Student: The target is a DUF3805 domain-containing protein from Chitinophagaceae: MSQIKLISYISQSATFKILYPKDFILNEDEDGIVTITSPITYSNLTLSGYHGNIEIDEKVLTEFFEDATEAYIPISPTTKDITTDRLYIEQAFKQDNINWIWWAVAKENQIIMISVNSEDELSEEDYNLYRYMIDQIEIYPAEFED

The starting antibody Fv, with each chain numbered sequentially, is: VH: QVQLQESGPGLVAPSQSLSITCTVSGFSFTGSVMNWVRQPPGKGLEWLGMIWTNGTIYYNSALKSRLSISKDNSKSQVFLKMNSLHTDDTARYYCARLQLGFFFYWGQGTTVTVSS VL: DIVLTQSPASLSASVGETVTITCRASGNTENVLAWYQQKQGKSPQLLVYYADDLEDGVPSRFSGSGSGTQYSLKINSLQPDDFGSYYCQHSDYKSVTFGGGTKLEIK

A model of the two together, with the target as the first chain:
Amino acid sequence: MSQIKLISYISQSATFKILYPKDFILNEDEDGIVTITSPITYSNLTLSGYHGNIEIDEKVLTEFFEDATEAYIPISPTTKDITTDRLYIEQAFKQDNINWIWWAVAKENQIIMISVNSEDELSEEDYNLYRYMIDQIEIYPAEFED
Amino acid sequence: QVQLQESGPGLVAPSQSLSITCTVSGFSFTGSVMNWVRQPPGKGLEWLGMIWTNGTIYYNSALKSRLSISKDNSKSQVFLKMNSLHTDDTARYYCARLQLGFFFYWGQGTTVTVSS
Amino acid sequence: DIVLTQSPASLSASVGETVTITCRASGNTENVLAWYQQKQGKSPQLLVYYADDLEDGVPSRFSGSGSGTQYSLKINSLQPDDFGSYYCQHSDYKSVTFGGGTKLEIK
Repeated sequence: MSQIKLISYISQSATFKILYPKDFILNEDEDGIVTITSPITYSNLTLSGYHGNIEIDEKVLTEFFEDATEAYIPISPTTKDITTDRLYIEQAFKQDNINWIWWAVAKENQIIMISVNSEDELSEEDYNLYRYMIDQIEIYPAEFED
Repeated sequence: QVQLQESGPGLVAPSQSLSITCTVSGFSFTGSVMNWVRQPPGKGLEWLGMIWTNGTIYYNSALKSRLSISKDNSKSQVFLKMNSLHTDDTARYYCARLQLGFFFYWGQGTTVTVSS
Repeated sequence: DIVLTQSPASLSASVGETVTITCRASGNTENVLAWYQQKQGKSPQLLVYYADDLEDGVPSRFSGSGSGTQYSLKINSLQPDDFGSYYCQHSDYKSVTFGGGTKLEIK
């Protein structure tokens, strides 16, 4: 955290803003999937936005998260956090000897699915960096459309 | 390699509309956030609006009622229309690509003169 | 929306001098701040992005600095080719803002 210069990126569909370390490598593909890669650990943080025509509550977000992570083997309980600003789900998984952490954050009709993967278990410092980046995500409004 | 080229009407009468086309090559147009910026003679840069990849559009709030931005992904073109022209709308009009929050590439601009 | 106040509006200096142009923002830009050079009759060209990163091909005598609401562009050892106008810029998801510009004239 100290000595790390954070810079901001706004997704090309104006769905969210994320702060990330300047020396990390960011790419957004044609489908709007943002990938941020550590040049040191080669861990990959991936973000995808989804929106619907209803407001996302805890039940909807939980079902979405469970569907999205169905193929992964859980290695932790689910952590949930509900604030006045947004909903938050986190769970750690294993898949093919790769460590994964998945998050889902939601505000209004927007869901941002976030994952990190690494061959080695994340250090506490690396986890705290990614958690900080997720806590600072700004989710932008989208129209509720049919 | 990378090119943005504006094409506009040149001379337009007051109260009429202008339409400007920006044609793009050398990068992925569908993945690009396109902007319009103008500059009156001897004055500074004025942002007019932008269109995000999902089609969401934001305009300069002072000009919003007179502006329309659209694009055609199949032709790699972005369009600006401005209605109810006044002589104060005389300017060089630029298209530019927003990357990381900044304009790494600008067109050459096209001058539009509003005069009777 | 963030307003950028750029100073001075115009500046005359001699070749070899060092000049500094400032840009004050009405709110925190989170270092999403750029400097552009515009030579007479040409399109703007990016000099600095993220407050202090030099664009490829920009001479090292140019430097950006600042954070939060206060930013500066410094030109060391001013050259005749540096004549022109300079603009700071900020953006967020719904708007882009330019400073009012600084016209740099070489004596």

Tutor: All structures and binding outcomes here are computed predictions, not measurements.

Student: What happens to binding if we go with heavy T56I/light Y93R?

Tutor: It is predicted to improve, so this candidate becomes the incumbent. Light Y93 rests against target I10 and Y140, while arginine lies against A14 and Y140. A hydrogen bond to target S8 appears at light E30 and another disappears at light Y50. Heavy 56 has no lasting contact either way, but neither substitution can take sole credit.

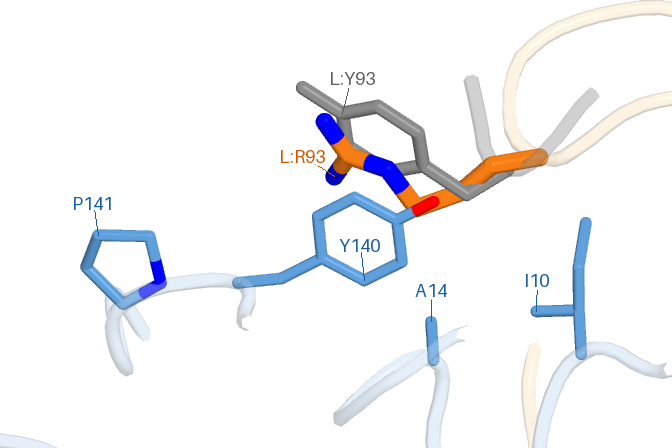
Light Y93R, with the old side chain gray, the new one orange, and target I10, A14, Y140 and P141 blue. Here and below, any dashes link polar atoms that lie close in one sampled model; some don't hold up in repeat predictions, and the text doesn't count them.

Student: What does heavy N54D/light R93Y do to affinity?

Tutor: It reduces predicted affinity, and the incumbent stays. Aspartate at heavy 54 loses asparagine's hydrogen bond to the target S13 backbone, plausibly because it cannot donate one. Restoring light Y93 also reverses the contact changes at that position, so either substitution could be responsible.

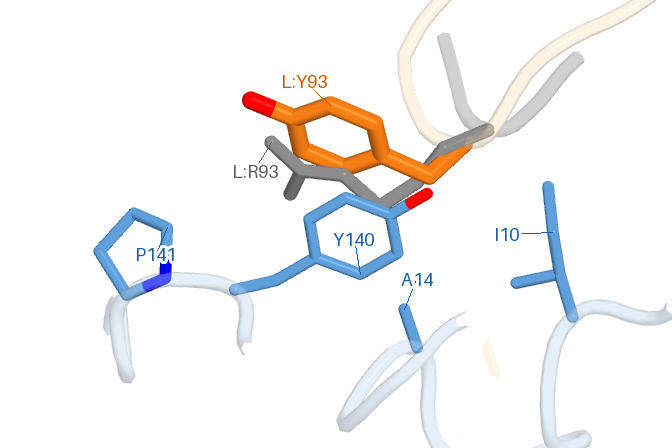
Light R93Y beside target I10, A14, Y140 and P141.

Student: Does heavy L100K impair binding?

Tutor: No, it improves predicted binding and is carried forward. Lysine keeps leucine's contact with target Y9 and adds a hydrogen bond to the target L26 backbone. Its hydrocarbon stem probably replaces leucine's packing while its amine reaches a carbonyl.

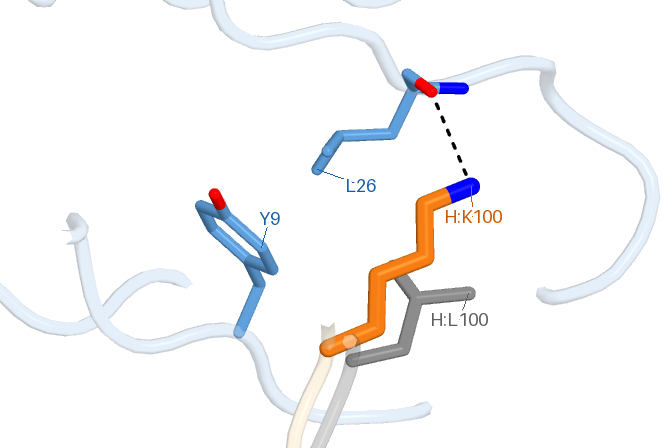
Heavy L100K beside target Y9 and L26.

Student: What happens with light D53V/R93Q?

Tutor: Predicted binding gets weaker, so both are dropped. Valine touches target K22 but cannot form aspartate's salt bridge, while glutamine still contacts target Y140. The hydrogen bonds from heavy K100 to target L26 and light E30 to target S8 also disappear.

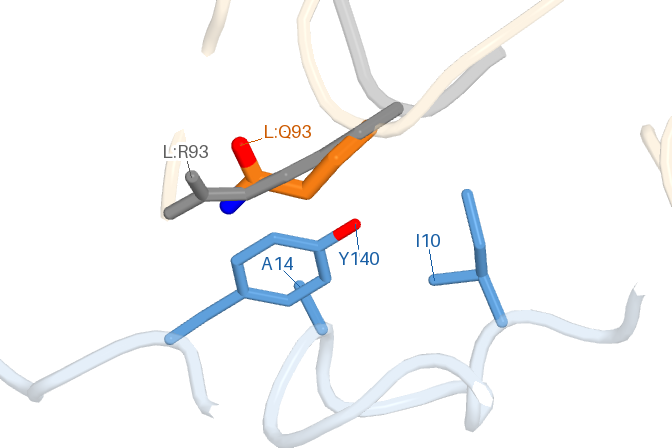
Light R93Q near target I10, A14 and Y140.

Student: What does heavy G31L/light D53E do to affinity?

Tutor: It lowers computed affinity, and the incumbent holds. Heavy G31 only grazes target Q12, whereas leucine reaches target E30. Glutamate at light 53 preserves the salt bridge to target K22. These contacts do not explain the decline.

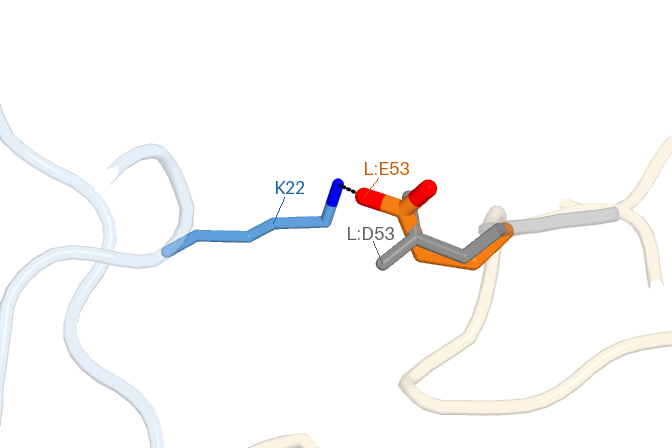
Light D53E beside target K22.

Student: Does light D53R/R93T impair binding?

Tutor: Yes, predicted binding is severely impaired, and the candidate is discarded. Arginine at light 53 trades the salt bridge with target K22 for a hydrogen bond to its backbone. Threonine keeps the contact with target Y140 and adds a hydrogen bond. Putting a positive charge near lysine seems the likelier problem, though it is not isolated.

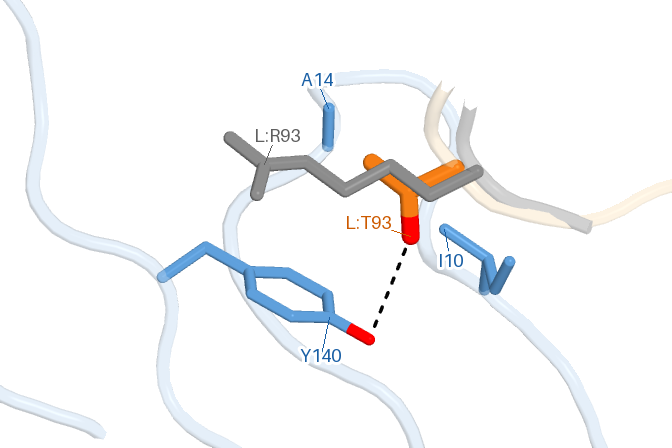
Light R93T near target I10, A14 and Y140.

Student: What happens if we go with light E30W/D52W?

Tutor: Modelled binding gets much weaker, so neither is kept. Light 30 gives up its salt bridge to target K17 and hydrogen bond to target S8, leaning on target L6 and L19 instead. Light 52 still touches target K5 and K22 but no longer pairs with their charges. Aromatic bulk appears to be a poor replacement for acids facing these lysines.

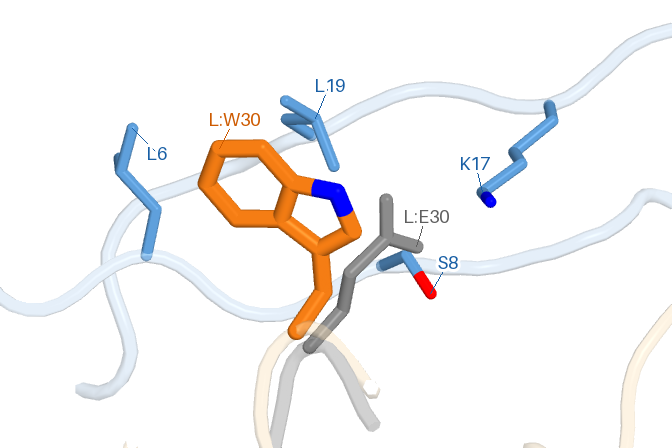
Light E30W among target L6, S8, K17 and L19.

Student: What does light Y50F do to affinity?

Tutor: It leaves predicted affinity about the same, and the incumbent keeps tyrosine. Phenylalanine still sits against target I7 but lacks the hydroxyl that bonds to the target S8 backbone. That bond seems to contribute little.

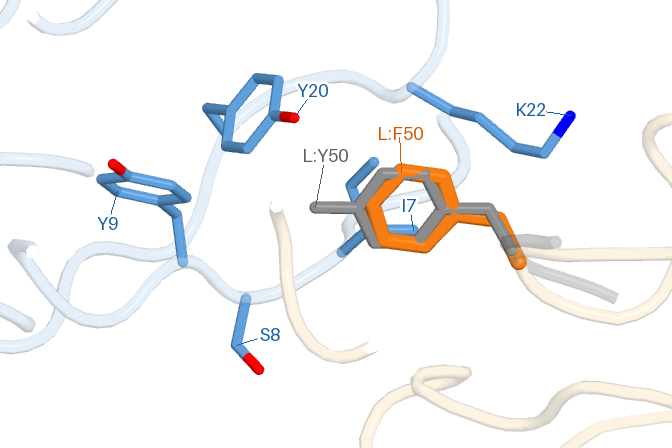
Light Y50F with target I7, S8, Y9, Y20 and K22.

Student: Does heavy G31S/N54S impair binding?

Tutor: No, computed binding improves, making this the incumbent. Heavy S54 keeps asparagine's packing and backbone hydrogen bond at target S13 with a shorter side chain. Heavy S31 brushes target Q12 and E30, where glycine only brushes Q12, and light Y50 loses its bond to target S8. The contacts offer no clear reason for the gain.

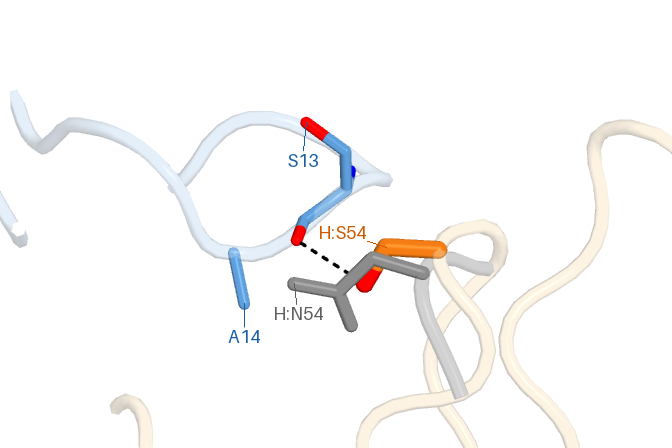
Heavy N54S beside target S13 and A14.

Student: What happens with heavy S54A/light E30G?

Tutor: Binding is predicted to weaken, so the incumbent stays. Alanine still touches target S13 but has no hydroxyl to bond with its backbone. Glycine loses the salt bridge to target K17, the hydrogen bond to target S8 and the contact with target L19. Either set of losses could matter.

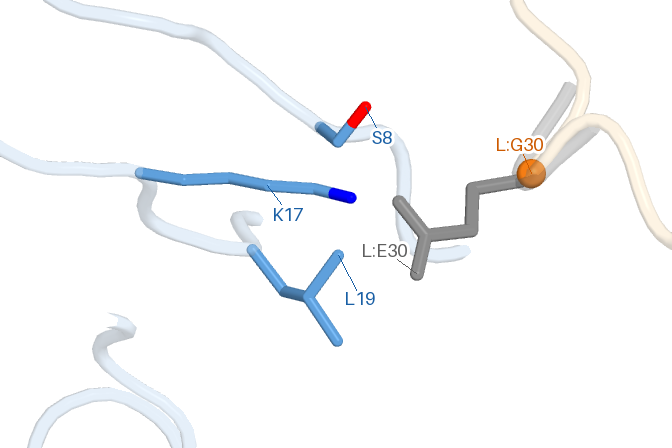
Light E30G near target S8, K17 and L19.

Student: What does heavy Y58F/F102I do to affinity?

Tutor: It raises predicted affinity, and both substitutions are kept. Neither position has a stable target contact before or after. Elsewhere, heavy K100 settles against target L26, light V32 meets target S8, and light E30 forms a backbone-to-backbone hydrogen bond with that serine. The effect may therefore be indirect.

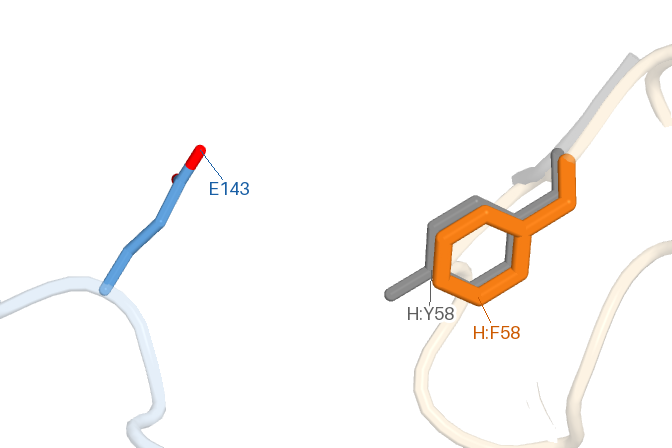
Heavy Y58F with target E143.

Student: Does heavy W52T/light V32N impair binding?

Tutor: Yes, predicted binding is impaired, and both are dropped. The heavy W52 ring spans target I10, Q12 and A14, whereas threonine touches only target S13. Asparagine replaces valine's packing at target S8 with hydrogen bonds, but light E30 loses its backbone bond there. Losing the broad ring plausibly outweighs the new contacts.

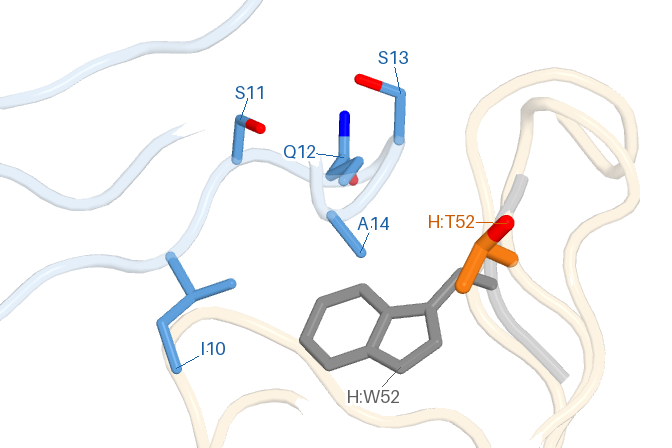
Heavy W52T beside target I10, S11, Q12, S13 and A14.

Student: What happens if we go with light Y50R/D53F?

Tutor: Modelled binding gets far weaker, and the incumbent stands. Light 50 loses its contact with target I7, light 53 loses its salt bridge to target K22, and neither replacement finds a lasting partner. The binder shifts, and light D52 loses its salt bridge to target K5. Adding positive charge while removing an acid probably suits this lysine-rich patch badly.

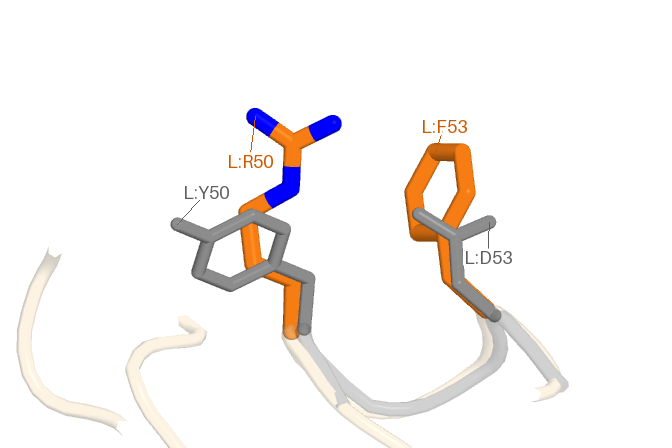
Light Y50R/D53F, with the old binder laid onto the new pose and no target residue close enough to draw.

Student: What does light D92N/R93V do to affinity?

Tutor: It leaves computed affinity roughly unchanged, so neither is adopted. Light 92 only skims target I10 either way. Valine loses arginine's hydrogen bond to the target A14 backbone, keeps its contacts with target I10 and Y140, and nestles against target A14 and F144. Heavy I56, heavy F58 and light K94 also reach target F144, so added packing may offset the lost bond.

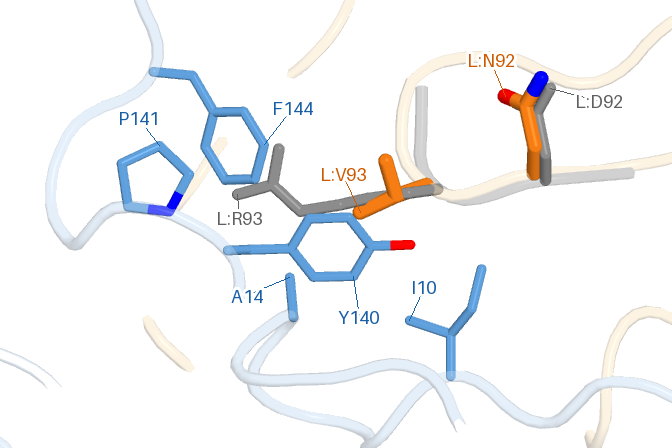
Light D92N/R93V with target I10, A14, Y140, P141 and F144.

Student: Which design is best overall?

Tutor: The incumbent, carrying heavy G31S/N54S/T56I/Y58F/L100K/F102I and light Y93R, is predicted to bind far better than the start, with a confidently modelled interface: VH: QVQLQESGPGLVAPSQSLSITCTVSGFSFTSSVMNWVRQPPGKGLEWLGMIWTSGIIFYNSALKSRLSISKDNSKSQVFLKMNSLHTDDTARYYCARLQKGIFFYWGQGTTVTVSS VL: DIVLTQSPASLSASVGETVTITCRASGNTENVLAWYQQKQGKSPQLLVYYADDLEDGVPSRFSGSGSGTQYSLKINSLQPDDFGSYYCQHSDRKSVTFGGGTKLEIK

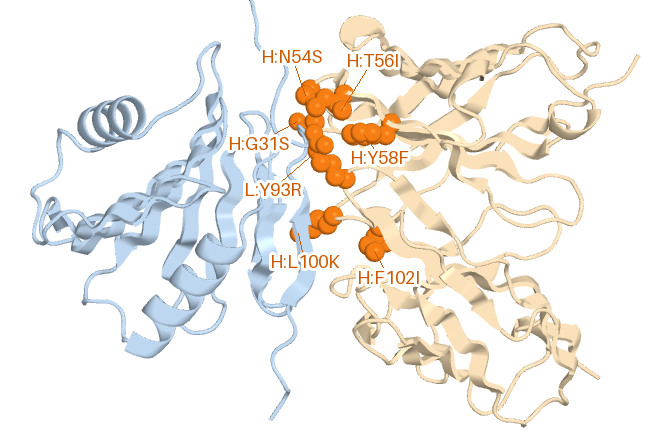
The final complex, with the target pale blue, the binder pale orange and the changed side chains as orange spheres.

Student: What does this target want from a binder?

Tutor: The predictions favor acids facing its lysines: light E30 for target K17, light D52 for target K5 and K22, and light D53 for target K22. Along target I10 to A14, they favor a broad aromatic at heavy 52, the hydrogen bonds of heavy T53 and a small donor such as serine at heavy 54. Lysine at heavy 100, reaching target Y9 and L26, is the only gain traced to a single substitution.

Light 50 accepts tyrosine or phenylalanine against target I7. Light 93 packs against target Y140 as arginine or, alongside light D92N, as valine. The predictions argue against replacing those light-chain acids, shrinking heavy W52 or removing the donor at heavy 54, though each warning rests on paired substitutions.